# Minibinder variants against phosphoribosyl-ATP pyrophosphatase

The target is a bacterial phosphoribosyl-ATP pyrophosphatase.

Target sequence: MSKQQHILDQLYEILQQRKNAEGDKSYVASLYEKGSPKIAEKILEEAQEFIDEAFHIHNERDNEEVQKNLRSEAADLLFHIMVMLSHHDVPPSDVFDILEKRFGISGHDEKASRST

Starting binder: PPGETPGERRKRLARRRRKIPLLKAKIDIVSEFWRRATLAGDPVNAARFRAGRVALKRELAEVKAQ

Modelled complex:
């Protein structure tokens, strides 16, 4: 079996592929057609849903349904962030590289000297 | 649901209405994951993506039934 890509890298490839679809034929194609303002609107909506669910869990930490909803809203938020990254041709690996650099995980990342 | 305020009900229904197009998009995308895993000869991931698609279709049916 060949080396397995991370799920977010695979999602990015699919989202890039959906740029060639007609906007009235799919949700993602419609978002690309309308552009960053519409994608931003969806990000804000999902962020609010995630925040609202986090406040539900405040006093119900062990409630399985609340936990499930929190995970679901987090995934929906991430999905729309991925659509925005894809719209601007920013692979999620570039985001991961930034996080690794900030937390010292790689320590040897030379991308900052090349991408400024 | 019992004890739900009118504001909470309005939020719940609006969220469900927004979720239908998103669920359809997720089904389309997981179908592509399934196709890619199948073509790559990766039966473990193909089975996982197929199961994910079934779960998403069930969720879509549940949302539509409200």
């Amino acid at each position: 079996m060949s080396k397995q890509q991370h799920i977010l890298d695979q999602l990015y490839e699919i989202l890039q592929q959906r740029k060639n679809a007609e906007g009235d034929k799919s949700y993602v194609a419609s978002l690309y057609e309308k552009g960053s303002p519409k994608i931003a609107e969806k990000i804000l909506e999902e962020a609010q849903e995630f925040i609202d669910e986090a406040f539900h869990i405040h006093n119900e930490r062990d409630n399985e349904e609340v936990q499930k909803n929190l995970r679901s809203e987090a995934a929906d938020l991430l999905f729309h962030i991925m659509v925005m990254l894809s719209h601007h041709d920013v692979p999620p690996s570039d985001v991961f590289d930034i996080l690794e650099k900030r937390f010292g995980i790689s320590g040897h990342d030379e991308k900052a000297s090349r991408s400024t | 649901p019992p004890g739900e305020t009118p504001g909470e009900r309005r939020k719940r229904l609006a969220r469900r209405r927004r979720k239908i197009p998103l669920l359809k998009a997720k089904i389309d995308i997981v179908s592509e994951f399934w196709r890619r895993a199948t073509l790559a000869g990766d039966p473990v991931n193909a089975a996982r993506f197929r199961a994910g698609r079934v779960a998403l279709k069930r969720e879509l049916a549940e949302v539509k039934a409200q």

The structures and binding effects here are model predictions, so experiments might show something different.

## R18I+I29G

Does the R18I+I29G variant lose affinity for the target?

Yes, predicted affinity falls sharply. In the starting binder, R18 forms salt bridges with target E45 and E49, while I29, further along the first helix, rests against target L11, I14 and F79. The variant cannot be placed reliably on the target. It gives up both a charge and a hydrophobic side chain, and either loss could be responsible.

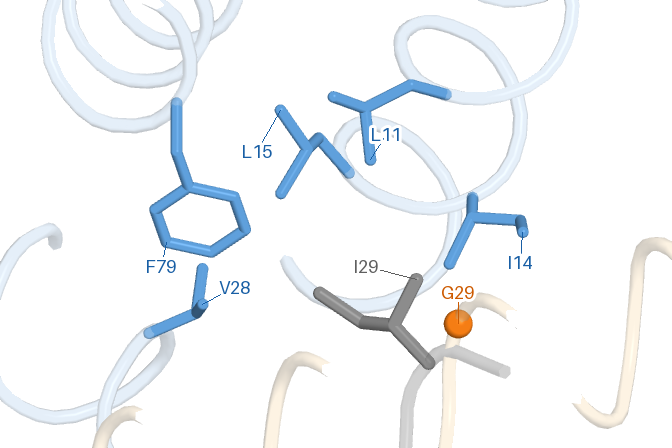
I29G, with the old side chain in gray, the new residue in orange and target L11, I14, L15, V28 and F79 in blue. The close-ups each come from a single predicted structure, whose polar contacts are dashed; some don't hold up in repeat predictions, and the text doesn't count them.

## A25V

Gain, loss or no change from A25V?

A predicted loss. Binder A25, in the first helix, touches target Y27, and valine reaches target F79 as well. The added contact brings no benefit, perhaps because a branched side chain fits this spot or the helix less comfortably.

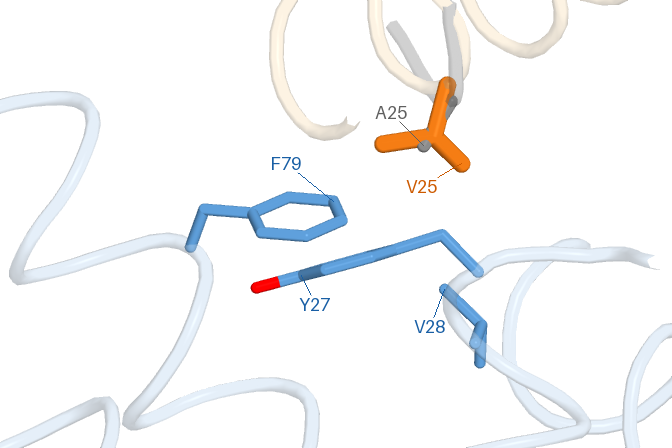
A25V beside target Y27, V28 and F79.

## R36W

If only variants that improve binding are worth making, does R36W qualify?

It doesn't; predicted binding goes down. Binder R36, late in the first helix, makes a salt bridge with target E13 and a hydrogen bond to Q17. Tryptophan lies against target E13, I14 and Q17 but makes neither bond. Farther away, binder R18 trades its bridge to target E45 for one to E73, and binder K19 loses its bridge to target E46.

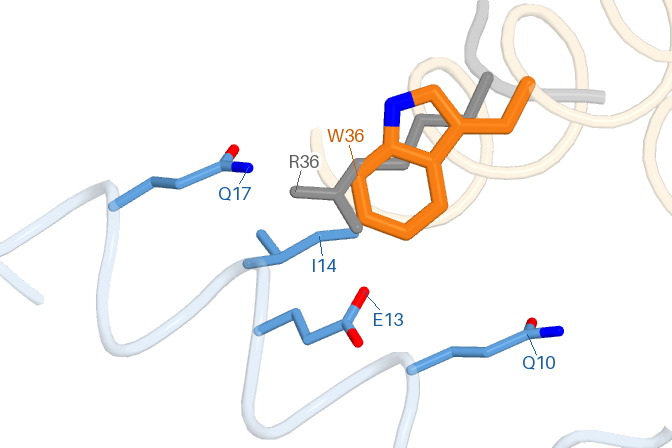
R36W beside target Q10, E13, I14 and Q17.

## D42S

Does D42S cost the binder any affinity?

No, predicted affinity is about the same. Binder position 42 sits in a loop where neither aspartate nor serine keeps a lasting contact with the target. The mutation is not carried forward.

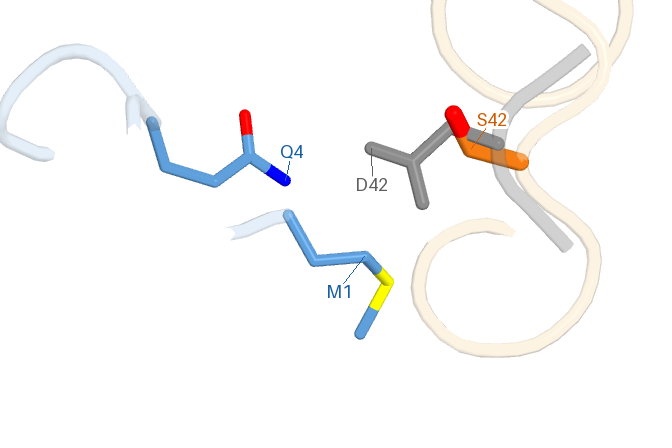
D42S with target M1 and Q4.

## L22V+E32V

Is L22V+E32V a gain, a loss or neither?

A loss in modelled binding. Binder L22, in the first helix, nestles against target D76, F79 and H80. The shorter valine keeps H80 and meets target Y27, but no longer reaches D76 or F79. Binder position 32 touches target I14 with either side chain. Poorer filling at 22 is a plausible cause, though the two mutations are not separated.

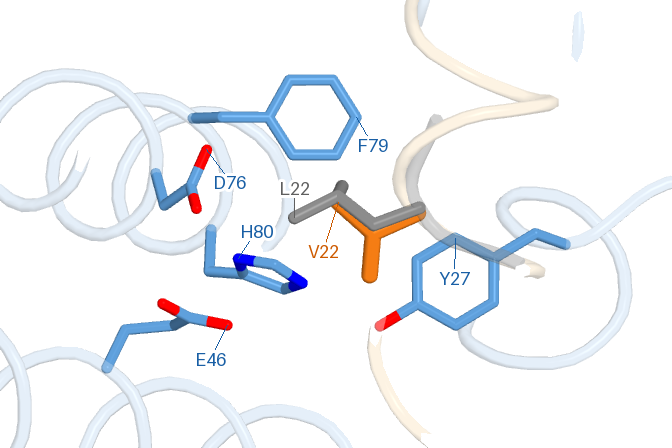
L22V among target Y27, E46, D76, F79 and H80.

## L22R+D28M

Would L22R+D28M make a shortlist of improved binders?

No, predicted binding drops steeply, and the model finds no dependable bound arrangement. Arginine brings a charge to where binder L22 meets target D76, F79 and H80, while methionine cannot keep binder D28's salt bridge to the target's R18. Either or both may matter.

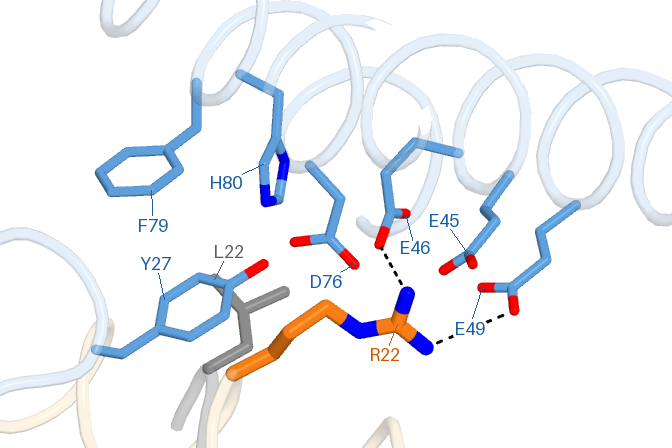
L22R with target residues including Y27, D76, F79 and H80.

## R36F

Does the R36F variant lose affinity?

Yes, it is predicted to. Phenylalanine leans on target I14 but gives up the arginine's bonds to target E13 and Q17. Binder R18 and K19 also lose their bridges to target E45 and E46, respectively. As with tryptophan, an aromatic surface seems a poor exchange for polar bonds here.

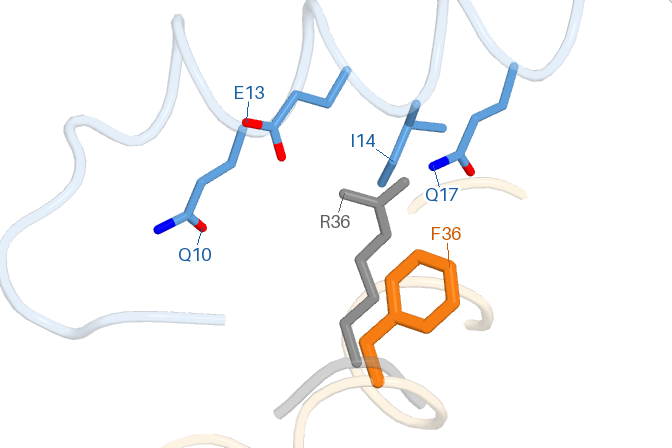
R36F beside target Q10, E13, I14 and Q17.

## R36V

Gain, loss or no change from R36V?

A computed loss. Valine has no persistent contact with the target. Since small and large hydrophobic replacements all fare worse, the arginine's bonds to target E13 and Q17 are probably what count.

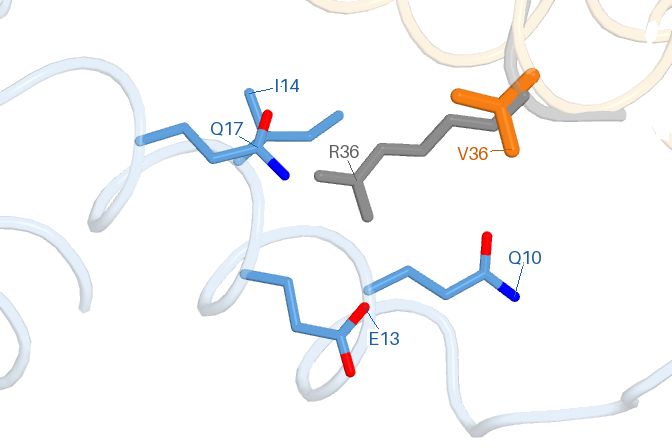
R36V with target Q10, E13, I14 and Q17.

## F33N

With a budget only for better binders, does F33N qualify?

It doesn't; expected binding is far weaker. Binder F33, in the first helix, covers target I7, Q10, L11 and I14, a mostly hydrophobic patch. Small, polar asparagine probably covers it poorly, though the variant's placement is too uncertain to read its contacts.

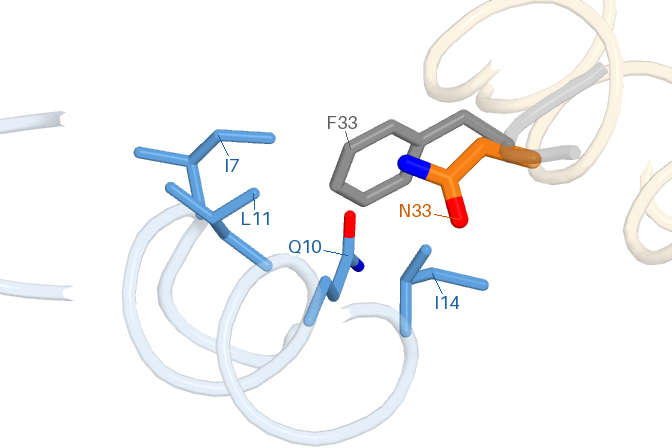
F33N with target I7, Q10, L11 and I14.

## K26Q+F49A

Does K26Q+F49A lose affinity for the target?

No, it gains predicted affinity and replaces the starting binder as the best design so far. In the first helix, binder K26's salt bridge to target D76 gives way to a glutamine that only grazes D76 and F79. In the second, binder F49 touches target I7, while alanine makes no lasting contact.

Nearby charges rearrange: binder R18 gains contact with target E46 and a bridge to E73 but loses its bridge to E45, and binder K19 loses its bridge to target E46. These contacts do not readily explain the gain, and neither mutation can take the credit alone.

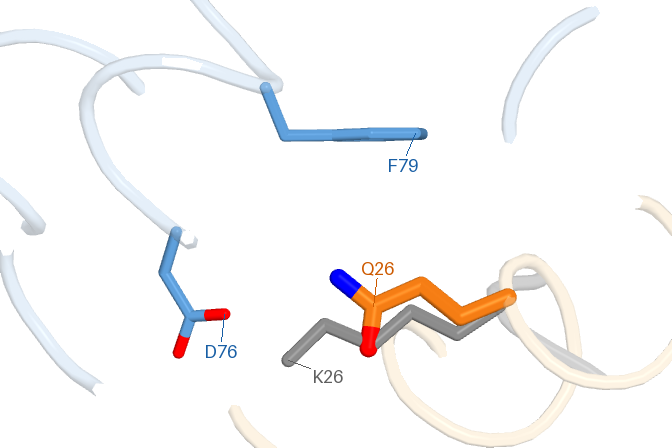
K26Q beside target D76 and F79.

## I29T

Does I29T bring a gain, a loss or no change?

A predicted loss against the K26Q+F49A design. Threonine keeps target I14 but lets go of L11 and F79. It forms a hydrogen bond to the target's R18, which loses its salt bridge with binder D28. The new bond apparently cannot make up for those losses.

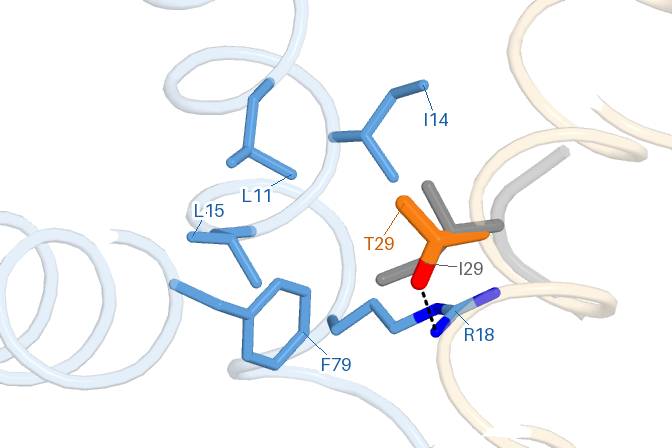
I29T among target L11, I14, L15, R18 and F79.

## Q26K+R36V

Does Q26K+R36V qualify as an improvement?

No, modelled binding goes down a long way. Lysine restores the salt bridge to target D76, while valine removes the bonds to target E13 and Q17. R36V alone hurts the starting binder, so it probably contributes here, but the share due to Q26K is unknown.

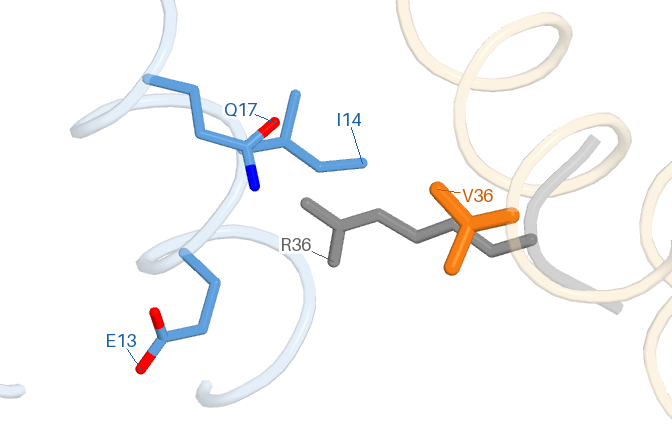
R36V with target E13, I14 and Q17.

## E32L

Is affinity lost with E32L?

Yes, in the prediction. Leucine touches target I14, as glutamate does. Binder Q26 and R36 gain contact with target F79 and I14, respectively, but binder D28 loses its bridge to target R18, and R36 its hydrogen bond to target Q17. Glutamate may help hold this polar neighborhood together.

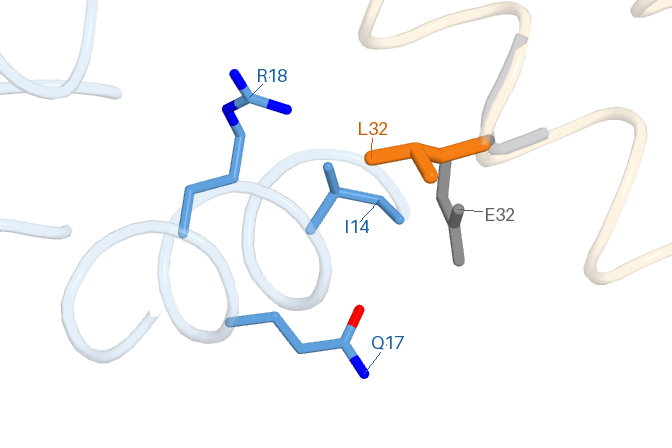
E32L beside target I14, Q17 and R18.

## F33M

Gain, loss or no change from F33M?

A predicted gain, so F33M joins K26Q+F49A in the best design so far. Methionine covers the same target residues as phenylalanine, I7, Q10, L11 and I14, and binder Q26 now settles against target F79. A flexible side chain may fit the patch better than a rigid ring, while keeping the hydrophobic character that asparagine lacks.

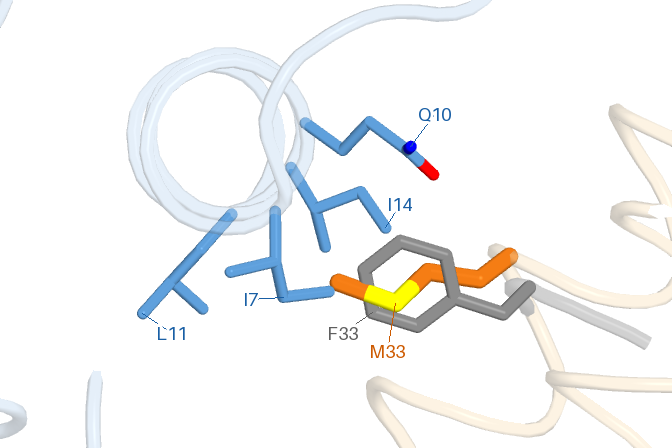
F33M beside target I7, Q10, L11 and I14.

## L22H

If stronger binding is the requirement, does L22H meet it?

It doesn't; computed binding is much weaker. Histidine touches the same target residues as leucine does in this design: Y27, D76, F79 and H80. However, binder R18 loses its bridges to target E46 and E73. A polar ring may sit poorly in this partly aromatic site and disturb the neighboring charge pairs.

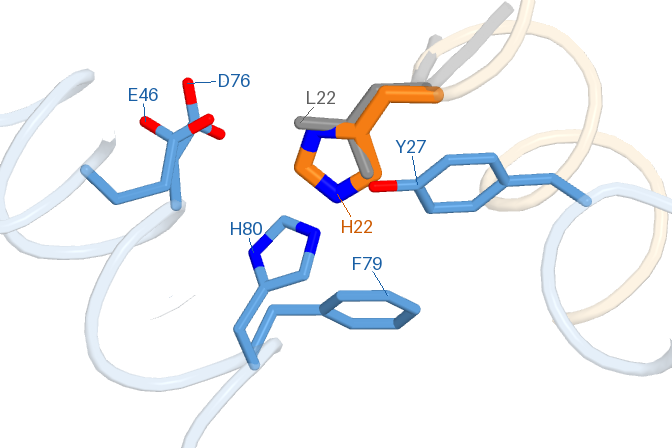
L22H among target Y27, E46, D76, F79 and H80.

## R18K+L22E

Does the R18K+L22E variant lose affinity?

Yes, the predicted loss is large. Binder R18 bridges to target E46, E49 and E73, whereas lysine only brushes E45. Glutamate at binder position 22 pairs with target K42, but loses contact with F79 and puts a negative charge near target E46 and D76. New bridges from binder K19 to target E46 and E49 do not rescue the variant. Both repulsion and the missing arginine are plausible causes.

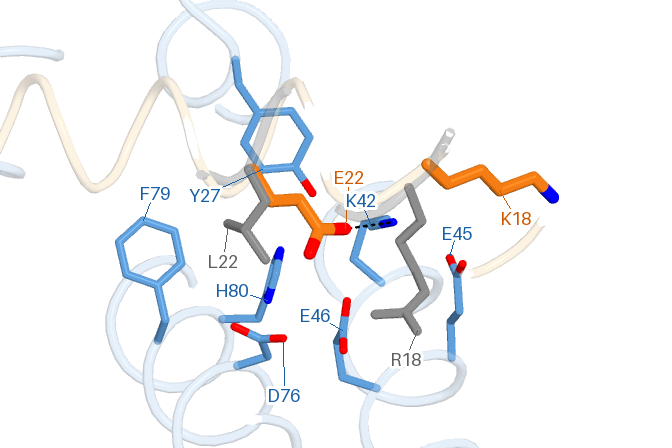
R18K+L22E with target residues including K42, E45, E46, D76 and F79.

## Q26Y

Is Q26Y a gain, a loss or neither?

A gain in predicted binding, and Q26Y is carried into the best design so far. Like glutamine, tyrosine lies against target F79, and it adds a hydrogen bond to target D76. A ring tipped with a hydroxyl seems well matched to these aromatic and acidic neighbors, even though binder M33 loses touch with target L11.

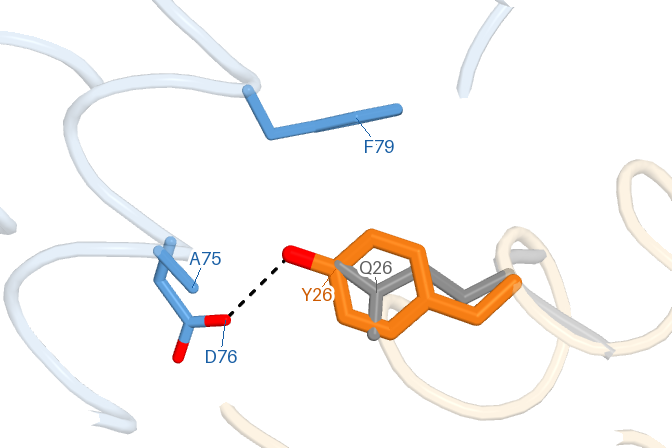
Q26Y beside target A75, D76 and F79.

## Y26F+R36I

Would Y26F+R36I earn a place in a budget reserved for improvements?

No, predicted binding falls heavily. Phenylalanine stays against target F79 but lacks the hydroxyl that bonds to D76. Isoleucine only skims target I14, without the arginine's bonds to E13 and Q17. Binder R18 gains a bridge to target D76, while binder D28 loses its bridge to the target's own R18. Other replacements of R36 hurt on their own, so this variant does not isolate the value of the hydroxyl.

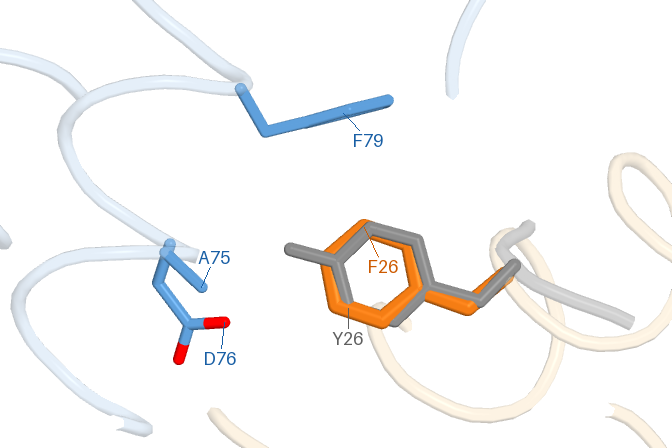
Y26F beside target A75, D76 and F79.

## K26Y+F33M+F49A

The best design overall differs from the start by K26Y+F33M+F49A. It is predicted to bind far better, with a confidently modelled interface.

Final binder: PPGETPGERRKRLARRRRKIPLLKAYIDIVSEMWRRATLAGDPVNAARARAGRVALKRELAEVKAQ

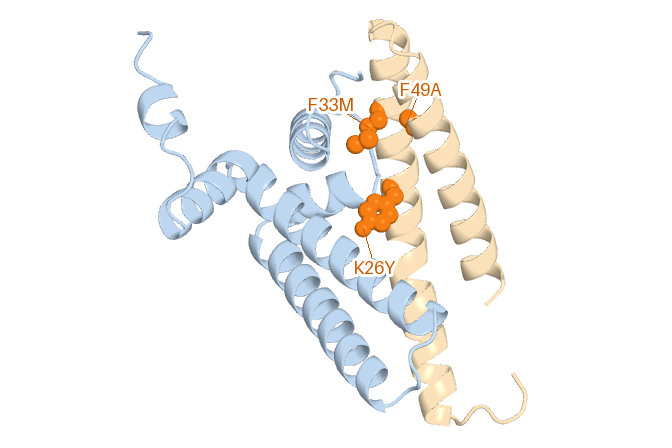
The final complex, with the target in pale blue, the binder in pale orange and the side chains changed by K26Y+F33M+F49A as orange spheres.

What does this target want from a binder?

The predictions favor an interface carried by the binder's first helix, with a hydrophobic middle and charged ends. At one end, binder R18 and K19 offer positive charges to the target's acidic cluster of E46, E49, E73 and D76. At the other, binder R36 bonds to target E13 and Q17, and every variant replacing it fares worse.

In between, they favor leucine at binder position 22, against target Y27, F79 and H80, a small alanine at 25, and isoleucine at 29, against target L11, I14 and F79. Tyrosine at 26 serves both target D76 and F79, and methionine at 33 suits the patch around target I7 and I14. Binder D28 and E32 appear best left acidic, the former pairing with target R18. The best design does without a large side chain at 49, and serine at loop position 42 makes little difference.

The predictions argue against polar or charged residues at 22, 29 and 33, extra bulk at 25, and hydrophobic replacements at 32 and 36.